A nanobody against a DinB-like protein from Christiangramia

The surface this nanobody covers is built from helices. It belongs to a DinB-like domain-containing protein from Christiangramia, and it mixes exposed hydrophobic side chains with small polar ones, glutamates and basic residues. All structures and outcomes described here are computed predictions, and none has been tested in the laboratory.

The target sequence, which may be one domain of the protein, is: MKNRTENIIKSLSEVFEGEPWYGDSVMRKLENVPYVIGYKTCNPESHSAAQIVGHLIAWKTFAIEKLKCNDEFSIEIDTEKDWPDIKVHTQEEWEALKRKLVAAQSEIYKCLNKKEDDSYLEEKVNGKDYDFYSLLNGVIQHDIYHLGQIGLIESQLKKKEMNPGIFRD

The starting binder is: EVQLQASGGGLVQAGGSLRLSCAASRSLLLFLQMGWYRQAPGKQRELVASIDLDGDTKYPDSVKGRFAISRDNAENTVYLQMNSLKPEDTAVYYCNTIGVTGKEFWGQGTQVTVSS

Here is the predicted structure of the unmutated complex.
Amino acid sequence: MKNRTENIIKSLSEVFEGEPWYGDSVMRKLENVPYVIGYKTCNPESHSAAQIVGHLIAWKTFAIEKLKCNDEFSIEIDTEKDWPDIKVHTQEEWEALKRKLVAAQSEIYKCLNKKEDDSYLEEKVNGKDYDFYSLLNGVIQHDIYHLGQIGLIESQLKKKEMNPGIFRD
Amino acid sequence: EVQLQASGGGLVQAGGSLRLSCAASRSLLLFLQMGWYRQAPGKQRELVASIDLDGDTKYPDSVKGRFAISRDNAENTVYLQMNSLKPEDTAVYYCNTIGVTGKEFWGQGTQVTVSS
């Protein structure tokens, strides 16, 4: 019986590619971010939409590795593993990055579909003081958190392009 | 939910060409695989072309070299270019996608009839 896992999959899917109550899913939002906006930052100390996508891929990869019992895998906060140095210079590179994000999400679903029941949800994630239920809920929350940031970045940068005299660097 | 609308079928002379279109209601980035299948009367539905997320294509020998699958991400549309058509290509053609979760979606069929 996998009722909790199936509910987690529904929530993951709704937030990532579905029609969530609050508006755009991650992929709906990214469909509307052109590559020229995707690599720009609002200021030198902030992340671009592309850097945020790389960060999402990194932590989905963390979840995948832990679901596969690769206990040696880790990500240290504020390192290259946490925030990969994403370079997007062409439309094709932007599309490729989005495909990597979709591939990571698909691999999470594959790992969850392979579970026989919900018992793994109460198991401690190796090297952490939380269980898989918390990890997966965290992946859902992480998507929502960064979706809001991407939406704000997109809005601010599109206003700069429409009204350049108002939004000086 | 994903909706798929297939079109472009019709009557064509042997040796002719047709292009089928499959318009998706969602971004093609959300599909791990997209494909075209056909079913002639009394026969099982068979794959005629597929394209995966990375753009890798597959064709059975019966259509290889004559059919080409492609996609237009801006229009959310998958195409099947069918050249050098033969009477044995006569069938109802269906588009199909596999979503990120592994769920399959099917379009309504479009009839292709190849006369000799």

Residues are numbered sequentially along each chain, without an antibody numbering scheme. At the start, the binder's CDR1 loop lies across target Glu17, Met27, Glu31 and Lys98 and reaches Ser106. CDR2 meets target Arg99 and Val102, while CDR3 rests against the helix running from Val102 to Tyr109. Every edit is in the binder, and each candidate is compared with the parent, the best design so far.

Do Ser27Thr, Leu29Phe and Leu30Gly in CDR1 make a better binder? No, the prediction is for a far worse one. In the parent, Ser27 touches target Glu31, Leu29 lies against Met27 and Lys98, and Leu30 covers Glu17 and Met27. The candidate cannot be placed reliably on the target. Glycine removes a hydrophobic side chain and loosens the backbone, a plausible cause, though the other edits may contribute.

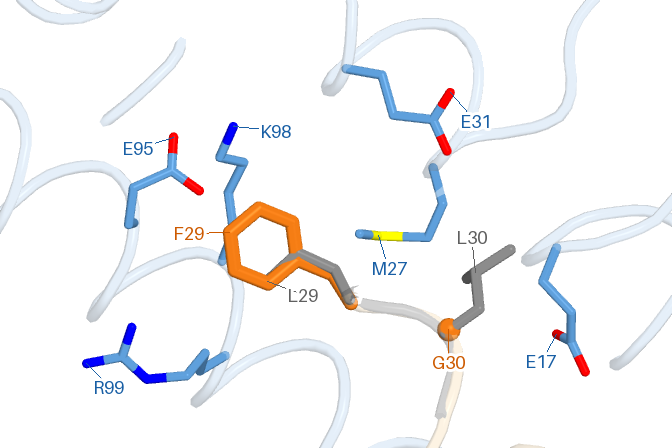
Leu29Phe and Leu30Gly overlaid on the parent's pose near target Glu17, Met27 and Lys98, with old side chains gray, new ones orange and target residues blue. Throughout, dashed lines are the polar contacts of just the one model drawn; the text goes by what most predictions agree on, which may be fewer bonds.

Would Ser27His and Leu32Ala likely compromise the binder's hold? Yes, severely, by prediction. These CDR1 residues sit against target Glu31 and Ser106 respectively, and with both replaced no dependable binding mode emerges. Histidine may be too bulky for its place, or alanine too short to reach the helix. The starting design remains the parent.

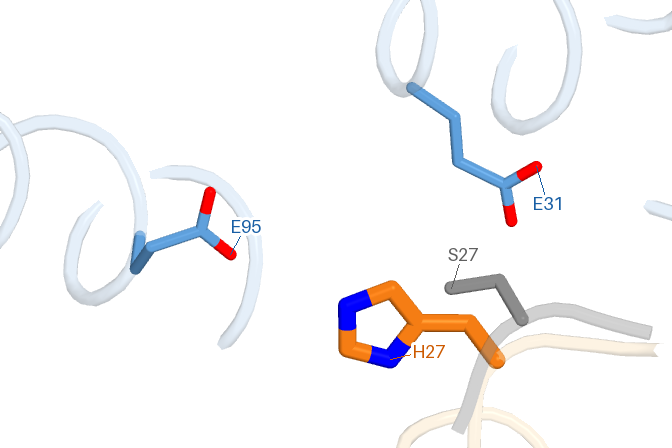
Ser27His with target Glu31 and Glu95.

Should Thr101Gln and Gly102Asn in CDR3 go into the affinity-maturation round? Yes, they are predicted to boost binding. Gln101 keeps threonine's contact with target Tyr109 and adds a hydrogen bond to Ser13. Asn102 leans on target Lys110, where glycine had no lasting partner. Nearby, binder Val100 gains contact with target Glu17, although binder Leu53 leaves Val102. The longer amide side chains seem to reach surface that was unused, and both edits are carried forward.

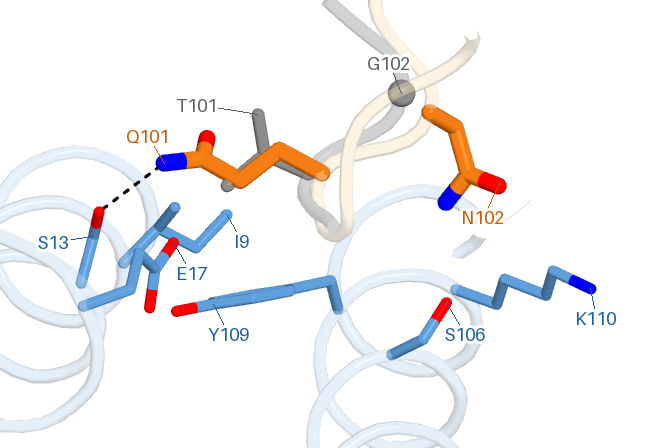
Thr101Gln and Gly102Asn with target Ser13, Ser106, Tyr109 and Lys110.

Do Ser27Phe and Leu53Ala improve the binder? No, it is expected to be much worse. In this parent, Ser27 hydrogen-bonds to target Glu31, and Leu53 in CDR2 rests on target Arg99 and Ala103. Phenylalanine cannot make that bond and alanine offers little surface for packing, so either could explain why the candidate finds no convincing fit.

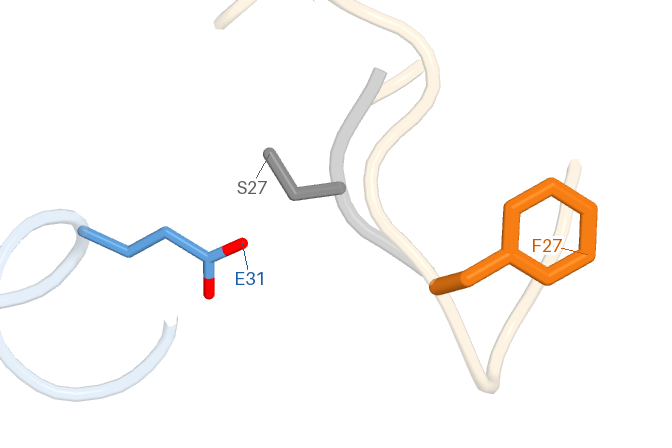
Ser27Phe overlaid on the parent's pose beside target Glu31.

Would Leu29Ser, Leu32Met and Val100Ile weaken the hold? Unlikely; it is predicted to tighten. Ser29 trades leucine's packing against target Met27, Lys98 and Arg99 for a hydrogen bond to Glu31. Met32 stays on target Ser106. Ile100 retains valine's contacts with target Glu17, Val102, Gln105, Ser106 and Tyr109, including the backbone hydrogen bond to Ser106, and its extra carbon extends the packing to Phe16. In CDR2, Asp54 gains a salt bridge with target Arg99 and Leu53 shifts from Ala103 to Val102. The credit cannot be divided, and all three edits join the parent.

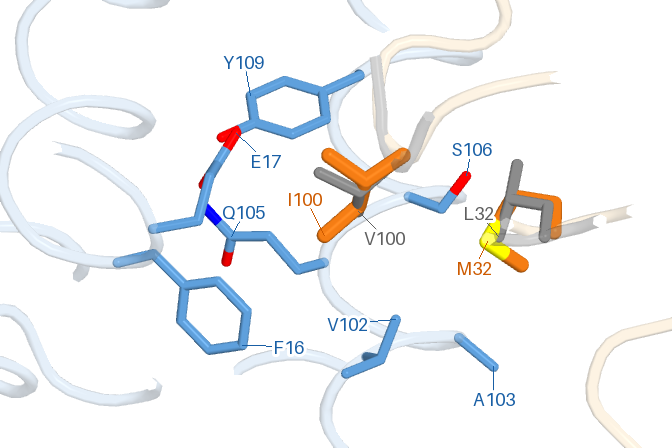
Val100Ile and Leu32Met with target Phe16, Val102, Ser106 and Tyr109.

Do Leu30Glu and Asn102Leu belong in the maturation round? No, they are predicted to undermine binding badly, and no trustworthy complex forms. Glutamate brings a negative charge to where Leu30 covers target Glu17 and Met27, inviting repulsion. Binder Asn102, besides touching target Lys110, now hydrogen-bonds to the side chain and backbone of Ser106, which a leucine side chain cannot do.

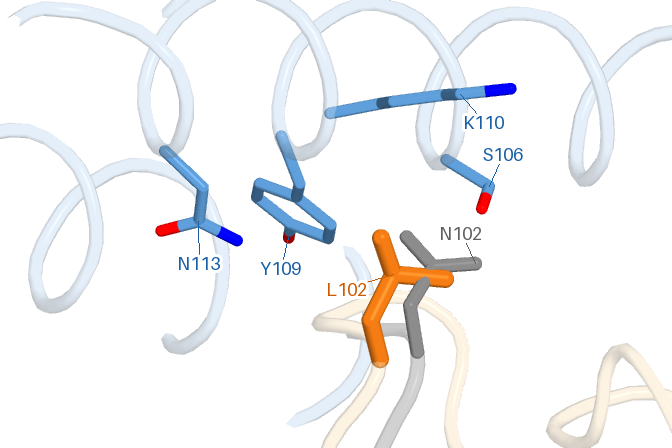
Asn102Leu with target Ser106, Tyr109 and Lys110.

Do Leu53Phe and Asp54Asn in CDR2 make a better binder? No, a worse one, as modelled. Phe53 lies against target Arg99 and Val102 just as leucine does. Asn54, similar to aspartate in shape but neutral, loses the salt bridge to Arg99 and finds no other stable contact. The missing charge is the likelier cause, although the edits are not tested apart.

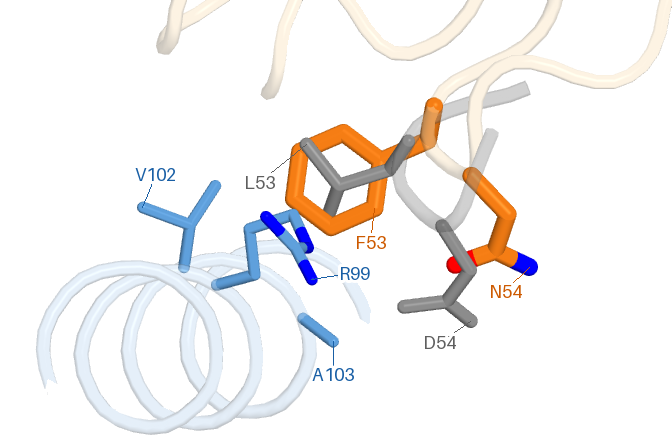
Leu53Phe and Asp54Asn with target Arg99, Val102 and Ala103.

Would Leu53Ile and Asn102Arg compromise the hold? Yes, it is expected to weaken. Ile53 keeps target Arg99 and Val102 and adds a backbone hydrogen bond to Arg99, but binder Asp54 loses its salt bridge. Arg102 gives up asparagine's contacts with target Ser106 and Lys110, perhaps because it is long and shares the lysine's charge. CDR1 also shifts: Arg26 and Leu30 leave target Glu17, and Arg26 pairs with Glu31 while approaching the like-charged Arg28.

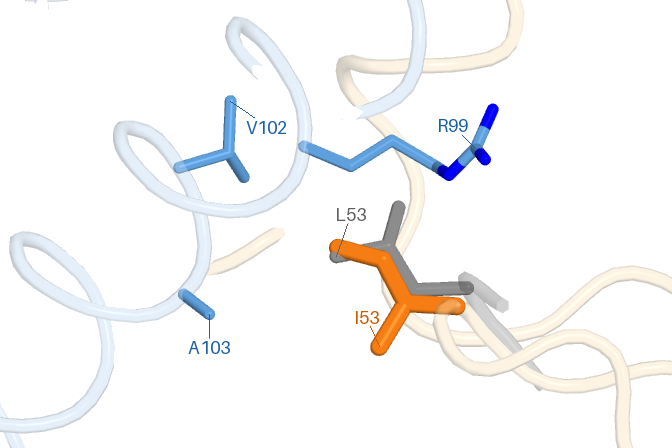
Leu53Ile with target Arg99, Val102 and Ala103.

Should Ser29Leu, Met34Ser and Gln101Thr go into the round? No, they appear to reduce predicted binding. Leu29 recovers its packing on target Met27, Lys98 and Arg99 but forfeits the hydrogen bond to Glu31. Thr101 keeps target Tyr109 and loses Ser13, and neighboring Asn102 drops its bond to the Ser106 side chain. Binder position 34 has no regular target contact either way. The added packing apparently fails to repay the lost hydrogen bonds.

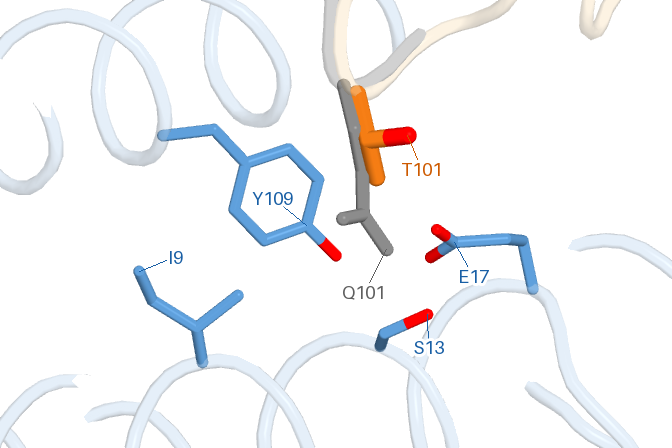
Gln101Thr with target Ser13, Glu17 and Tyr109.

Do Met32Leu and Lys103Arg give a better binder? No, the prediction is worse. Binder position 32 touches target Ser106 with either side chain, and position 103 in CDR3 stays off the target. Binder Leu53 exchanges packing on target Val102 for a backbone hydrogen bond to Arg99. These small differences do not clearly explain the decline.

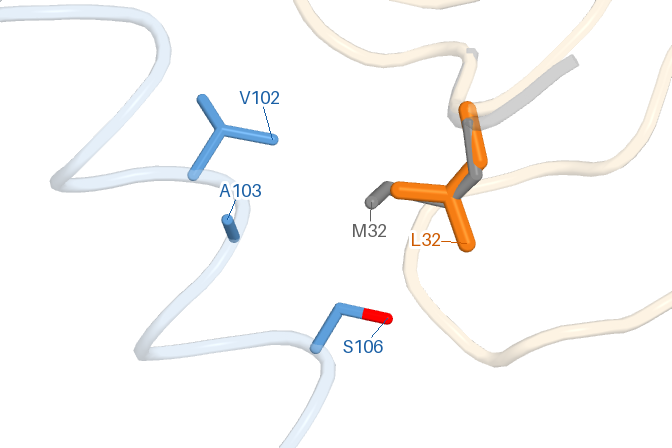
Met32Leu with target Val102, Ala103 and Ser106.

Would Arg26Gln, Ser29Arg and Asp56Ser loosen the hold? Unlikely; the computed hold is tighter. Where serine hydrogen-bonds to target Glu31, Arg29 packs against it and forms salt bridges with Glu31 and Glu95, despite the nearby positive Lys98. Gln26 loses arginine's hydrogen bond to the backbone of target Glu17, and binder position 56 has no persistent contact before or after. The new charge pairing is the most plausible source of the gain, though it is not isolated. This candidate becomes the parent.

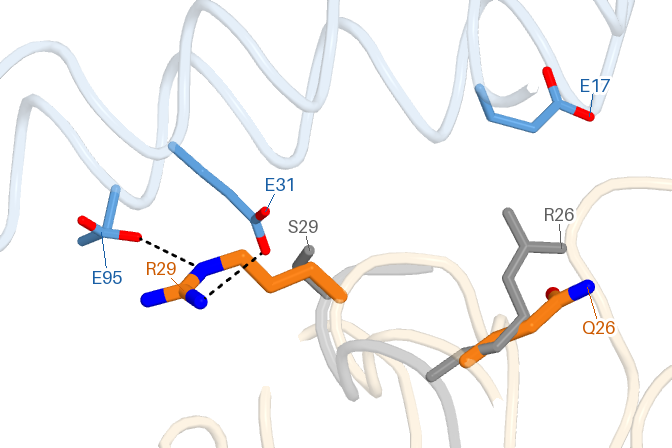
Ser29Arg and Arg26Gln with target Glu17, Glu31 and Glu95.

Should Gln33Asn in CDR1 and Gly99Asp in CDR3 be taken into maturation? No, predicted binding suffers greatly. Neither position consistently touches the target before or after, yet the binder settles into a different pose. Direct contacts offer no explanation. One possibility is that replacing the glycine reshapes CDR3 just ahead of Ile100.

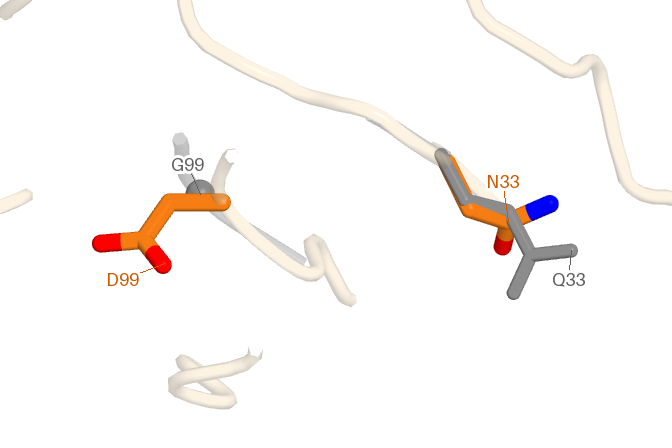
Gln33Asn and Gly99Asp, with the parent overlaid on the candidate's pose and no target residue near enough to draw.

Do Ser27His, Met32Asn and Ile100His make a better binder? No, a far worse one is predicted, with no reliable placement. Ser27 has no firm target contact in this parent, but Met32 covers target Ala103 and Ser106, and Ile100 nestles among Phe16, Val102, Tyr109 and their neighbors. Polar replacements probably suit these packing roles poorly.

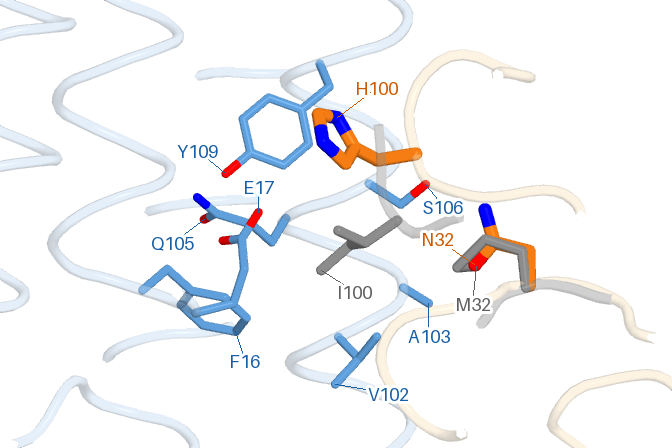
Ile100His and Met32Asn overlaid on the parent's pose, with target Phe16, Val102, Ala103, Ser106 and Tyr109.

Would Leu30Lys, Asp54Glu and Gln101Leu compromise the hold? Yes, the expected loss is large, and the binding mode becomes uncertain. Lysine might pair with target Glu17, but it replaces leucine's hydrophobic cover of Met27. Glutamate keeps the charge that meets target Arg99 but changes its reach. Leu101 cannot reproduce glutamine's hydrogen bond to target Ser13. Any of these could be responsible.

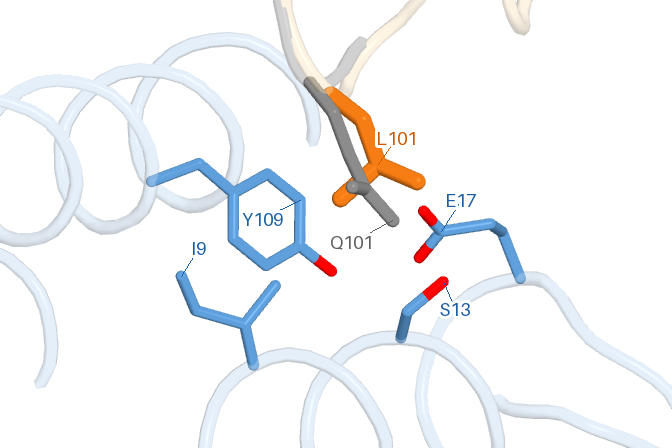
Gln101Leu with target Ser13, Glu17 and Tyr109.

Should Arg29Leu, Met32Leu and Gln101Thr enter the round? No, they sharply undermine predicted binding. Restoring these starting residues leaves Leu29 on target Met27 without the salt bridges to Glu31 and Glu95, Leu32 on Ser106 without Ala103, and Thr101 on Tyr109 without Ser13. Binder Asp54 also parts from target Arg99, and Asn102 loses its hydrogen bonds to Ser106. The polar contacts seem to support one another across the loops.

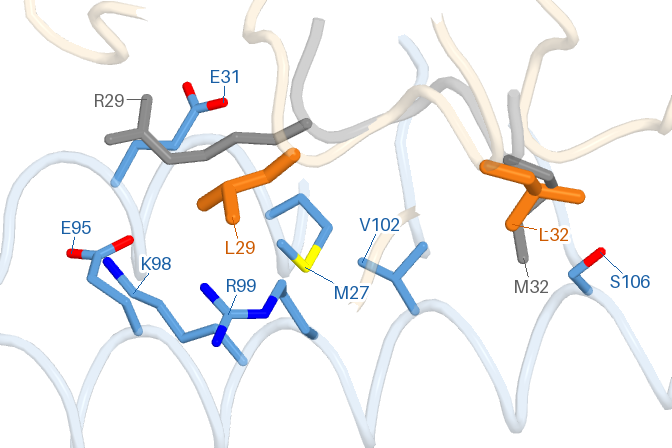
Arg29Leu and Met32Leu with target Met27, Glu31, Glu95 and Ser106.

Do Arg29Asn, Met32Trp and Ile100Gln improve the binder? No, it is modelled as much worse and lacks a credible fit. Asparagine has no charge to offer target Glu31 and Glu95, tryptophan may crowd Ala103 and Ser106, and glutamine puts an amide where isoleucine packs between Phe16 and Val102. Their separate effects are unknown.

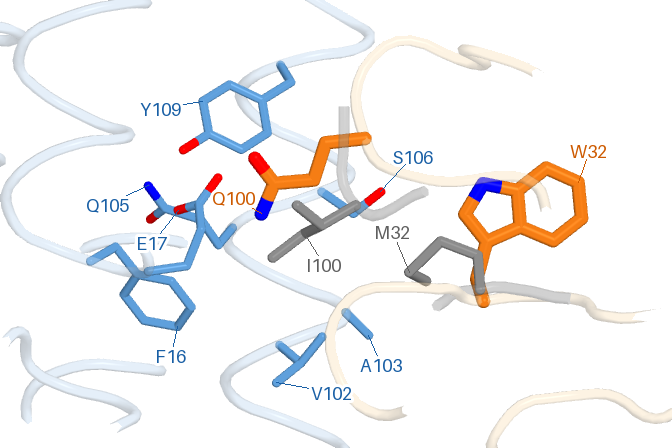
Ile100Gln and Met32Trp overlaid on the parent's pose, with target Phe16, Val102, Ala103 and Ser106.

Would Arg29Trp, Met32Leu and Asn102Tyr weaken the hold? Yes, according to the prediction. Trp29 spreads over target Met27, Glu31, Glu95, Lys98 and Arg99 but makes no salt bridges, and Leu32 keeps Ser106 while losing Ala103. Tyr102 still touches target Lys110 and bonds to Ser106, though no longer to its backbone. Binder Gln101 gains a hydrogen bond to target Glu17, but Ile100 slips off Val102 and Gln105, and framework Arg71 approaches the like-charged target Arg99. Broader aromatic contact seems not to offset these losses.

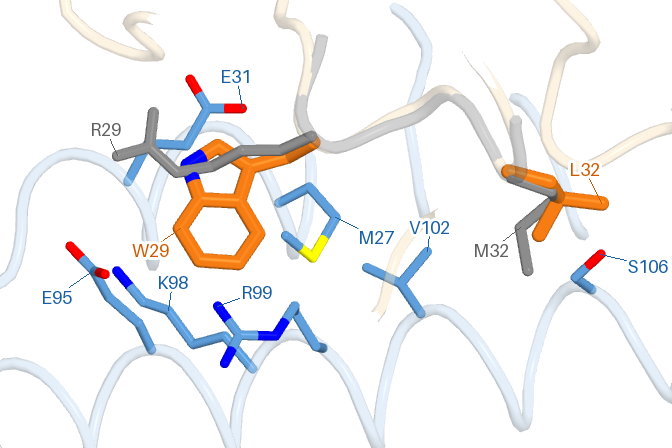
Arg29Trp and Met32Leu with target Met27, Glu31, Glu95, Lys98 and Ser106.

The best design overall is the parent that emerges from Arg26Gln, Ser29Arg and Asp56Ser. Relative to the start, it carries Arg26Gln, Leu29Arg, Leu32Met, Asp56Ser, Val100Ile, Thr101Gln and Gly102Asn. It is predicted to bind far better than the starting binder, with moderate confidence in the modelled interface.

Its sequence is: EVQLQASGGGLVQAGGSLRLSCAASQSLRLFMQMGWYRQAPGKQRELVASIDLDGSTKYPDSVKGRFAISRDNAENTVYLQMNSLKPEDTAVYYCNTIGIQNKEFWGQGTQVTVSS

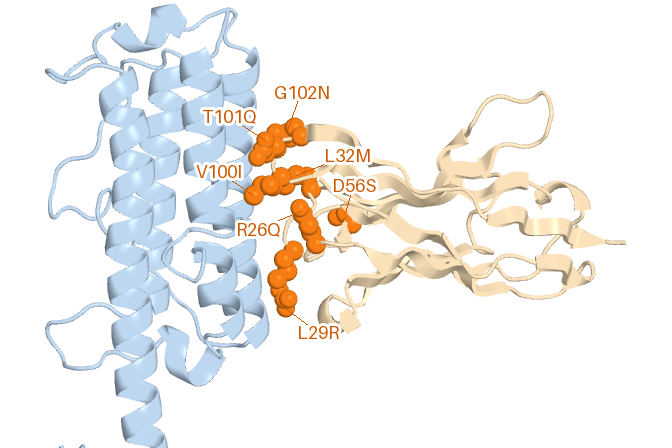
The whole final complex, with the target pale blue, the binder pale orange and side chains that differ from the start as orange spheres.

For this target, the predictions favor aliphatic packing bordered by well-matched polar contacts, with the caution that every candidate changes several positions together. On the binder, the packing comes from Ile100 among target Phe16, Val102 and Tyr109, Leu30 over Glu17 and Met27, Met32 on Ala103 and Ser106, and Leu53 on Arg99, Val102 and Ala103. Around these, the predictions favor a long positive side chain at binder position 29 for target Glu31 and Glu95, and aspartate at 54 for target Arg99. Amides suit binder positions 101 and 102, with glutamine reaching target Ser13 and asparagine bonding to Ser106.

The predictions weigh against candidates that put glycine or a charge at binder position 30, polar residues at 100, rings at 27, or much smaller or bulkier residues at 32. They also discourage trading salt bridges and hydrogen bonds for extra hydrophobic contact, and they favor leaving binder Gln33 and Gly99 in place even though neither rests on the target.